The binder covered a mixed surface on an exonuclease from Thermofilum: a stretch of β-sheet, the helices beside it and their connecting loops, where hydrophobic side chains lay among polar and charged ones. It was a minibinder of 69 residues, and it met this surface with three strands and several loops.

Target sequence: MATYTVIPVLHNTNSSQRVAEVARIAYGLGYNTLVLSRVYGPAAQVGIPEAQKLALRHNCNLIVLSDLPEVVELLRPNVILVAVPGKYGGRELSEVLKELEGKTSGGEASRIAVVFGGAEPGLSQKEMKTGELVHPDGVEEDIGSTGVAAVTLYLVARWLSLLRTRGATTREGV

Starting binder sequence: DDDTALIKAFNLKIGGYGYRVLKINNPDKPVYLVDIIPEDDKKEDEKKRFFKKISEEEYKKLKELAKKQ

Folding the sequences together gives this model.
């Protein structure tokens, strides 16, 4: 049986509000760890302390790193999903998650990073190639980085919930 | 303790400051981090958060200190 650990990564933002909103979404949906990558200005000065208070309230973790290569080095994810609106390409999230189920049926743990840009543009073309480009099902237009995070993380949480009812084992995340 | 958890964490206080300590259970070897927990954002020069990688030995020392609290 596969064990899935899903870690949201918010990358490249100076917005304290966006940091706080994504933290509320992630912890509220049951993700145990949020990673912030390349946050600066008000996001660093105000957003990080606010997100830390939320993390402590939920007994969850907040990790702050300088850039995406450091995220990959620290967490060693074997799956990286880069979530964008469909107008920027990528595969449907549901299709990729179903494909992942087929590949992990051999009982290994699967560590999944889900990366969101935190600005417009939040991810460079090179950064989009950090993992597999996906879009939340039905999301074509820009709905803002908070919106993409909310919808994507909800769909992943729903997927993890369905796996538990089918006998799959999940140790972290939702 | 759940040995399959990717990330384990605990808090402790030292000298009036809160710290959160993490163990990240990677397949080849764990990585250990510590971060200061600011109290109400009162300290301006030191209120910026940072994660510092620590050794396994430092982690064990902090874990023992946390047990005494």
């Amino acid at each position: 049986m596969a064990t899935y650990t899903v870690i949201p990564v918010l990358h490249n933002t100076n917005s304290s509000q966006r940091v706080a909103e994504v933290a509320r979404i992630a912890y509220g949906l049951g993700y145990n760890t949020l990673v912030l990558s390349r946050v600066y200005g008000p996001a660093a000065q105000v957003g990080i302390p606010e997100a830390q208070k939320l993390a402590l309230r939920h007994n969850c973790n907040l990790i702050v790193l300088s850039d995406l290569p450091e995220v990959v080095e620290l967490l060693r994810p074997n799956v990286i999903l880069v979530a964008v609106p469909g107008k920027y390409g990528g595969r449907e999230l549901s299709e990729v998650l179903k494909e992942l189920e087929g590949k992990t049926s051999g009982g290994e743990a699967s560590r999944i990073a889900v990366v969101f840009g935190g600005a417009e543009p939040g991810l460079s073309q090179k950064e989009m190639k950090t993992g597999e480009l996906v879009h939340p099902d039905g999301v074509e237009e820009d709905i803002g980085s908070t919106g993409v995070a909310a919808v994507t993380l909800y769909l992943v949480a729903r997927w993890l919930s369905l796996l538990r009812t089918r006998g799959a084992t999940t140790r972290e995340g939702v | 303790d759940d040995d399959t958890a990717l990330i384990k964490a605990f808090n402790l206080k030292i000298g009036g400051y809160g710290y959160r300590v993490l163990k990240i259970n990677n397949p080849d070897k764990p990585v250990y981090l510590v971060d200061i927990i600011p109290e109400d954002d009162k300290k301006e020069d030191e209120k910026k958060r940072f994660f510092k990688k620590i050794s396994e030995e430092e982690y064990k020392k902090l874990k023992e200190l946390a047990k005494k609290q």

All structures and outcomes described here were predicted by computer, and none was measured. Each round compared one edit with the reference, the best design up to that point.

## Round 1: F51S

In the starting binder, loop residue F51 rested against the target's strand residues L62, I63 and V64. With serine in its place, predicted affinity was much higher, and the variant became the reference. S51 hydrogen-bonded to the backbone of V64, including through its own main chain. Elsewhere, the binder's N26, L33 and I36 gained contacts with the target's R111, I63 and Q52, respectively. Removing the bulky ring probably let the two backbones come close enough to pair.

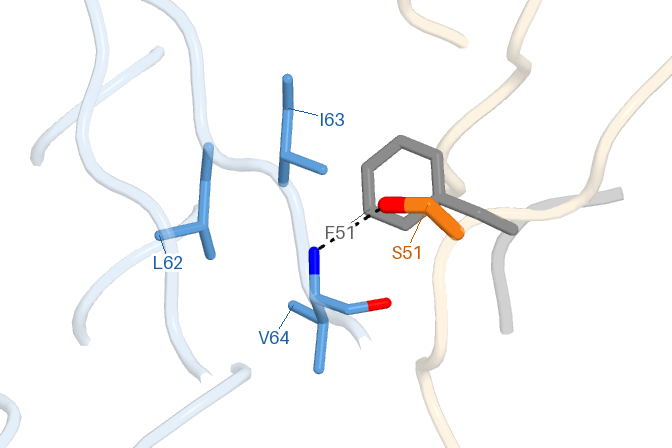
F51S beside the target's L62, I63 and V64, with the old side chain in gray, the new one in orange and target residues in blue. These views use one predicted model apiece and draw its polar contacts as dashes; only those that persist from model to model count as bonds in the text.

## Round 2: R20M

R20, on the binder's second strand, made hydrogen bonds to the target's N59 and N61 and to the backbone of C60. The methionine variant scored far below the reference. M20 lay against the target's L56 and L62, the binder shifted, and its I24, N26 and L33 each lost contacts. Methionine has much of arginine's reach but cannot donate side-chain hydrogen bonds, which suggests that those bonds helped hold the binder in register.

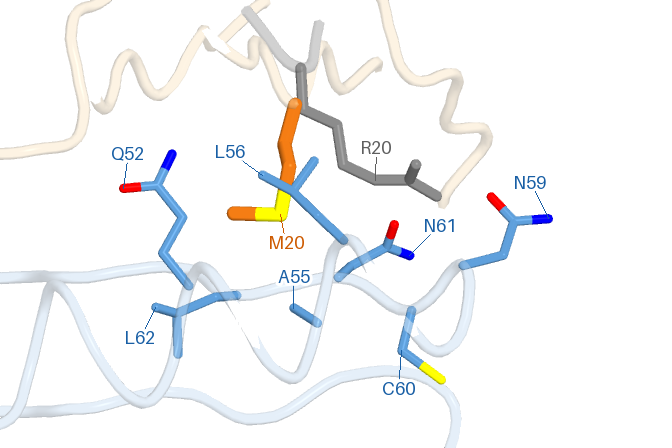
R20M with nearby target residues, including L56, N59, C60, N61 and L62.

## Round 3: E44F

The binder's loop residue E44 only grazed Q45, on a target helix. Phenylalanine here was predicted to be advantageous, and the edit was carried forward with F51S. The ring settled against the target's Q45, I48 and P49, probably burying nonpolar surface that glutamate had left exposed. Nearby, the binder's D41 gained a salt bridge to K53, I37 met Q52 and E46 met Q45, while its I36 and P38 gave up contacts with the same helix.

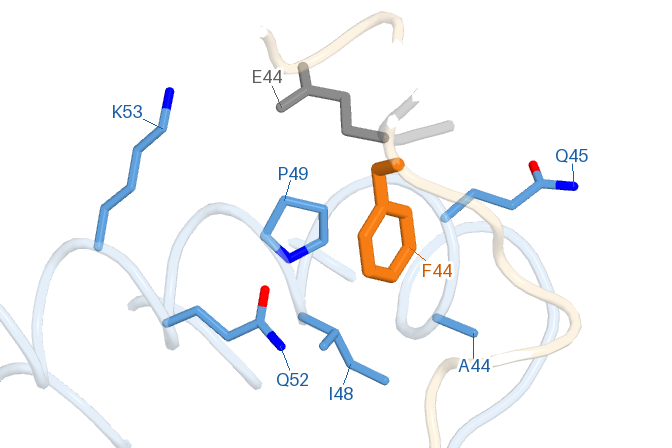
E44F and the target helix around Q45, I48 and P49.

## Round 4: R49N

From a binder loop, R49 lay along the target's A44 and I48 and hydrogen-bonded to the backbone of V39. Predicted affinity was lower with asparagine, so arginine stayed. N49 made only glancing contact with the target's I48 and V64. Although asparagine can form hydrogen bonds, it was probably too short to cover the helix and reach the backbone beyond.

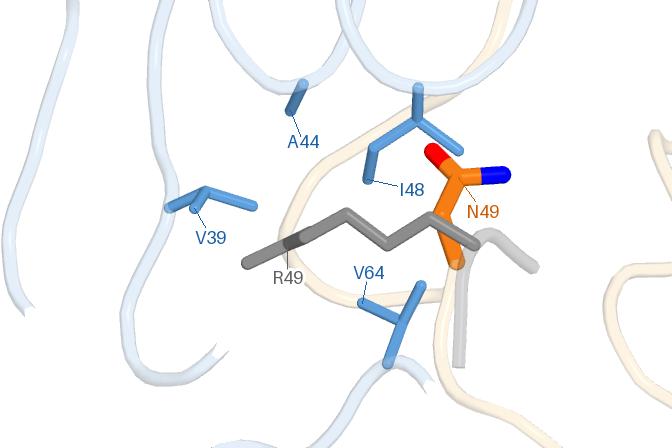
R49N among the target's V39, A44, I48 and V64.

## Round 5: L22S

L22, on the binder's second strand, sat against the target's N61 and I63. Exchanging it for serine was predicted to be severely damaging. S22 scarcely reached N61, and the binder's L33 lost contact with the target's L74. New contacts from the binder's L6 and N25 did not compensate. The likely cost was the loss of nonpolar cover over I63, which a small hydroxyl side chain could not supply.

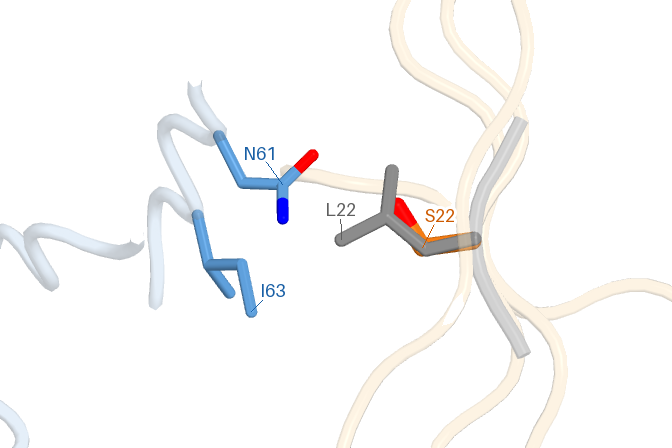
L22S opposite the target's N61 and I63.

## Round 6: D2T

D2, near the binder's amino terminus, had no lasting contact with the target. The threonine variant scored about level with the reference and was not adopted. T2 likewise found no steady partner, which probably explains why the change in charge was tolerated. The binder's F44 lost its contact with the target's Q45, at no apparent cost.

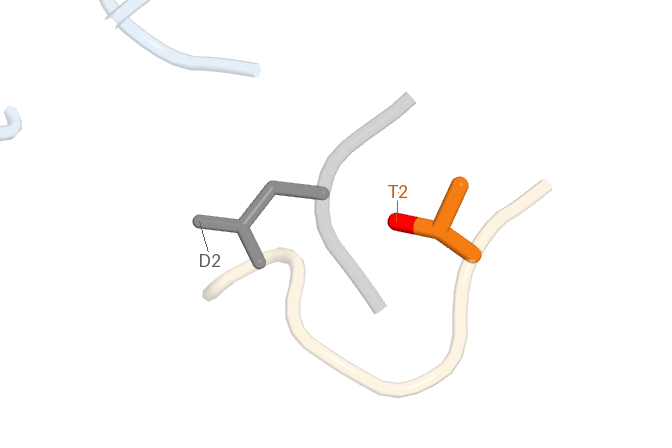
D2T, with the old binder laid onto the new pose and no target residue near enough to be drawn.

## Round 7: N11L

On the binder's first strand, N11 lightly brushed the target's L56 and N59. Leucine gave a far lower predicted affinity. L11 did make contact with L56, but the binder's I24 and L33 both parted from the target's L74, and F44 from Q45. The branched nonpolar side chain may have altered how the binder's sheet was seated, so that a local gain came with greater losses elsewhere.

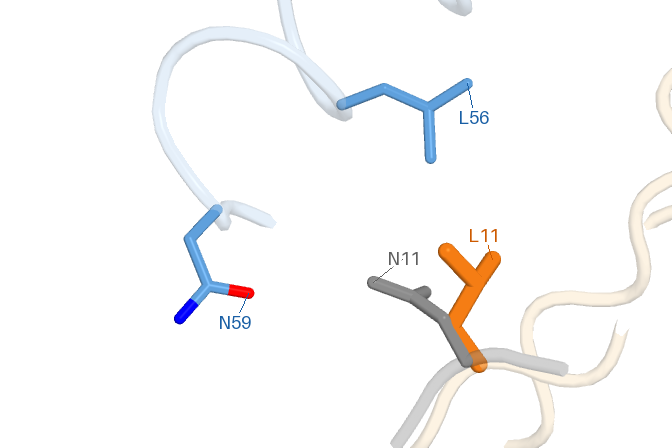
N11L near the target's L56 and N59.

## Round 8: F50D

The ring of F50, in a binder loop, lay across the target's V64, L65 and S66. With aspartate there, the design scored below the reference. D50 only skimmed V64 and S66, and the binder also lost the contacts of I24 with L75 and of F44 with Q45 and I48. A short, charged side chain was presumably a poor substitute for a broad nonpolar ring on this largely hydrophobic stretch.

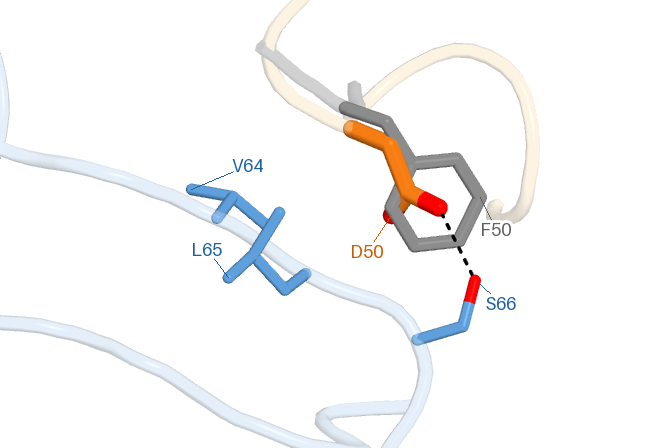
F50D alongside the target's V64, L65 and S66.

## Round 9: F44D

The binder's F44, in place since round 3, covered the target's Q45, I48 and P49. Aspartate was predicted to be damaging, and phenylalanine was retained. D44 kept only a faint contact with Q45, while the binder's D41 lost its salt bridge to K53 and R49 its hydrogen bond to V39. Both acidic residues at position 44 had now ranked below phenylalanine, consistent with a preference for nonpolar bulk over I48 and P49.

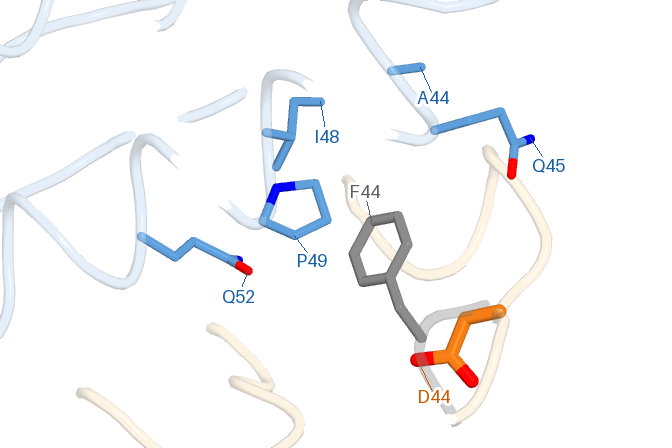
F44D facing the target's A44, Q45, I48, P49 and Q52.

## Round 10: R20L

In the reference, the binder's R20 hydrogen-bonded to the target's N59 and N61 and to the main chain of N59 and C60. Predicted affinity was far lower with leucine. The variant could not be placed reliably on the target, so its contacts offered no explanation. On chemical grounds, leucine, like methionine, would be unable to replace arginine's hydrogen bonds.

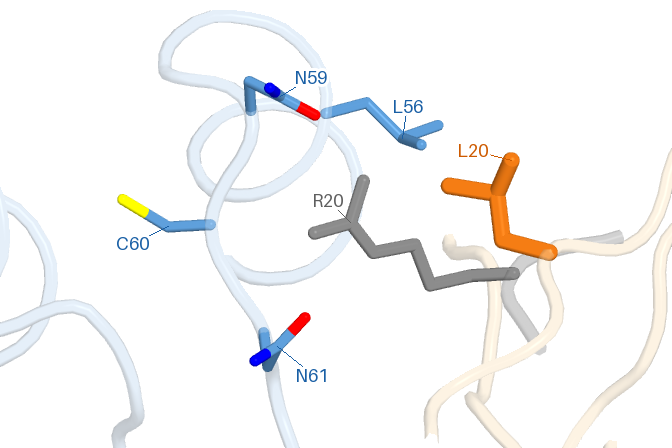
R20L, with the variant laid onto the earlier design's pose beside the target's L56, N59, C60 and N61.

## Round 11: F50Y

This edit added a hydroxyl to the binder's F50, the ring spanning the target's V64, L65 and S66. The variant scored below the reference and was set aside. Y50 touched the same residues, so the contacts did not account for the difference. One possibility, which also fits aspartate, is that a polar group here shed water without finding a good partner.

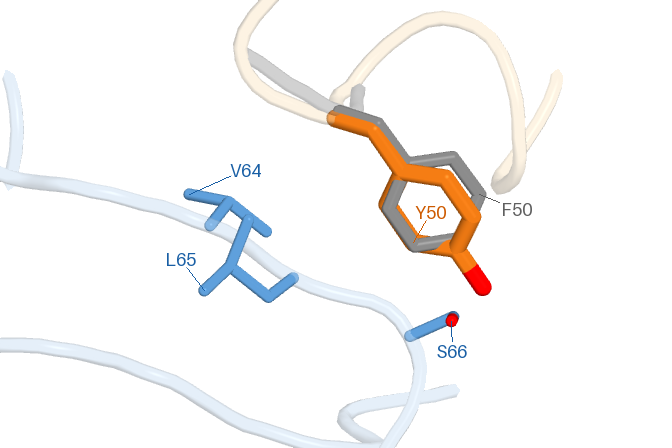
F50Y against the target's V64, L65 and S66.

## Round 12: E46N

The binder's loop residue E46 leaned on the target's helical residues A44 and Q45. Replacing it with asparagine lowered predicted affinity. N46 hardly reached either residue, and the binder's D41 and R49 lost their polar links to the target's K53 and V39. Glutamate's extra length may have helped seat the whole loop, although the edit changed charge as well as reach.

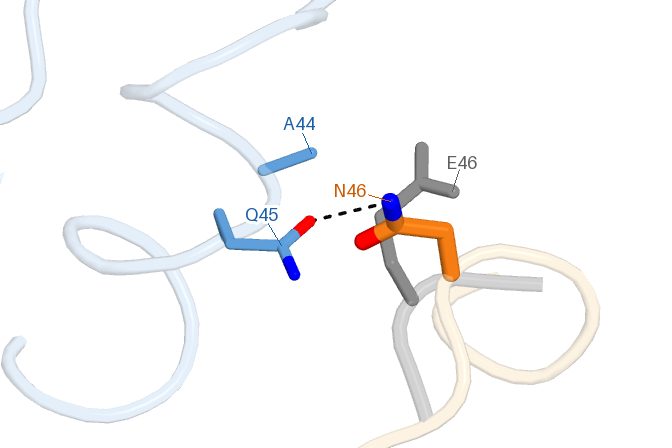
E46N next to the target's A44 and Q45.

## Round 13: R20S

A small polar residue, serine, replaced the binder's R20, the hydrogen-bonding partner of the target's N59, C60 and N61. The edit was predicted to be highly damaging. S20 had no persistent contact with the target. The binder's I24 and R49 also lost their hold on L75 and V39, though its L6 gained contact with the target's I7. Taken with methionine and leucine, serine suggested that this position needed length and hydrogen-bond donors together.

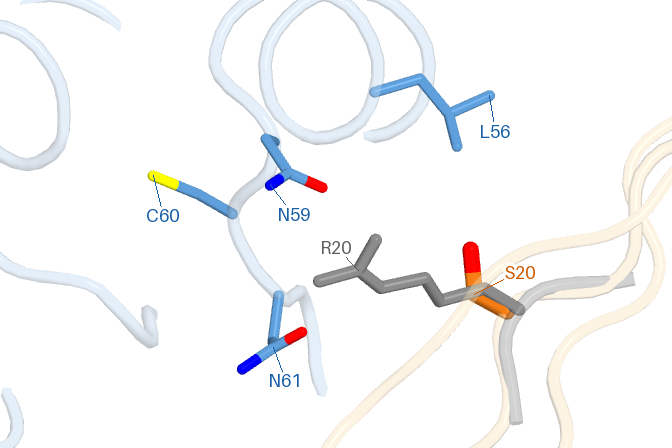
R20S with the target's L56, N59, C60 and N61.

## Round 14: D28Q

D28, in the loop between the binder's second and third strands, formed a salt bridge with the target's R76. Glutamine left the design scoring below the reference. Q28 still touched R76 and hydrogen-bonded to it, but a neutral amide probably could not match the attraction between opposite charges. Other contacts rearranged too: the binder's N26 exchanged a hydrogen bond to R111 for one to the backbone of E73, its P27 met R76, and its I24 and R49 lost contacts.

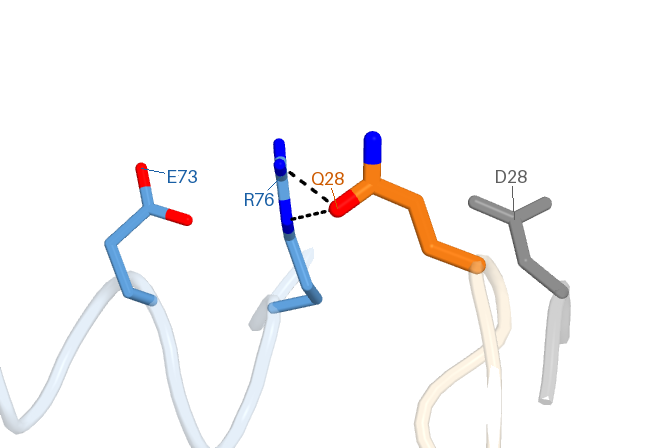
D28Q near the target's E73 and R76.

## Round 15: G18I

G18, on the binder's second strand, had no side chain to offer and made no stable contact with the target. Predicted affinity was higher with isoleucine, and this variant became the reference. I18 rested on the target's L56, and the binder's E46 gained a hydrogen bond to Q45. Isoleucine probably helped by covering an exposed leucine, and as a β-branched residue it may also have steadied the strand.

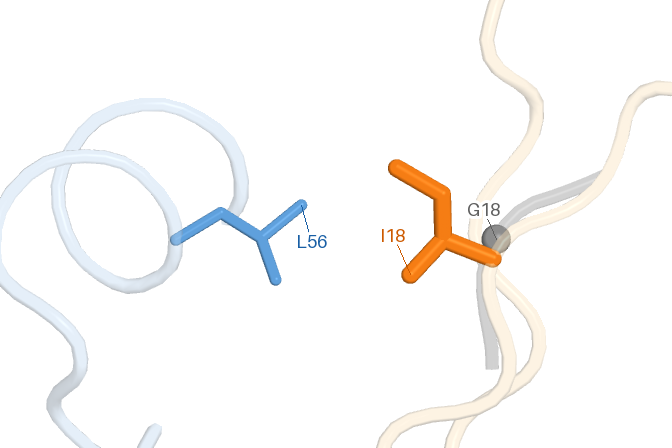
G18I beside the target's L56.

## The final design and its interface

The best design of the series carried F51S, E44F and G18I. It scored far above the starting binder, and its interface was modelled with confidence.

Final binder sequence: DDDTALIKAFNLKIGGYIYRVLKINNPDKPVYLVDIIPEDDKKFDEKKRFSKKISEEEYKKLKELAKKQ

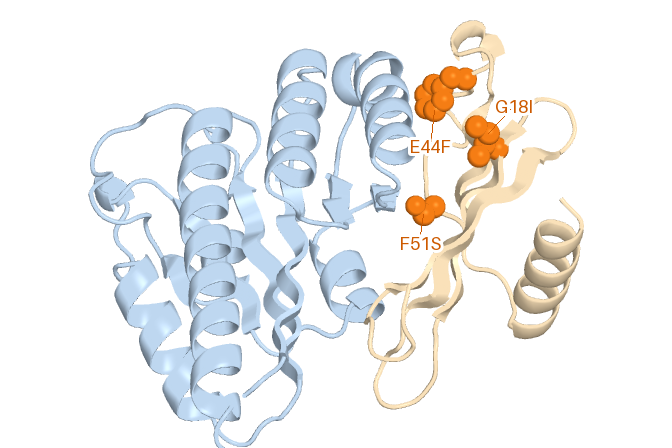
The whole final complex, with the target in pale blue, the binder in pale orange and the side chains that differ from the start as orange spheres.

The predictions favored a binder with a few well-placed polar groups. Chief among them was R20, long enough to hydrogen-bond to the target's N59, C60 and N61. The small S51 allowed backbone pairing with the target's V64, and the acidic D28 matched R76. Along the target helix bearing A44, Q45 and I48, the long, charged E46 and R49 were each preferred to asparagine.

Around these, the predictions favored nonpolar cover: the binder's I18 on the target's L56, L22 on I63, F44 on I48 and P49, and F50 across V64 to S66. They weighed against replacing R20 with a nonpolar or short residue, shrinking L22 to serine, placing an acid at position 44, adding polarity at 50, neutralizing 28 or keeping a bulky ring at 51. Added hydrophobicity was favored only in the right place: both I18 and L11 reached the target's L56, but leucine at 11 came with lost packing on L74 and a much lower predicted affinity.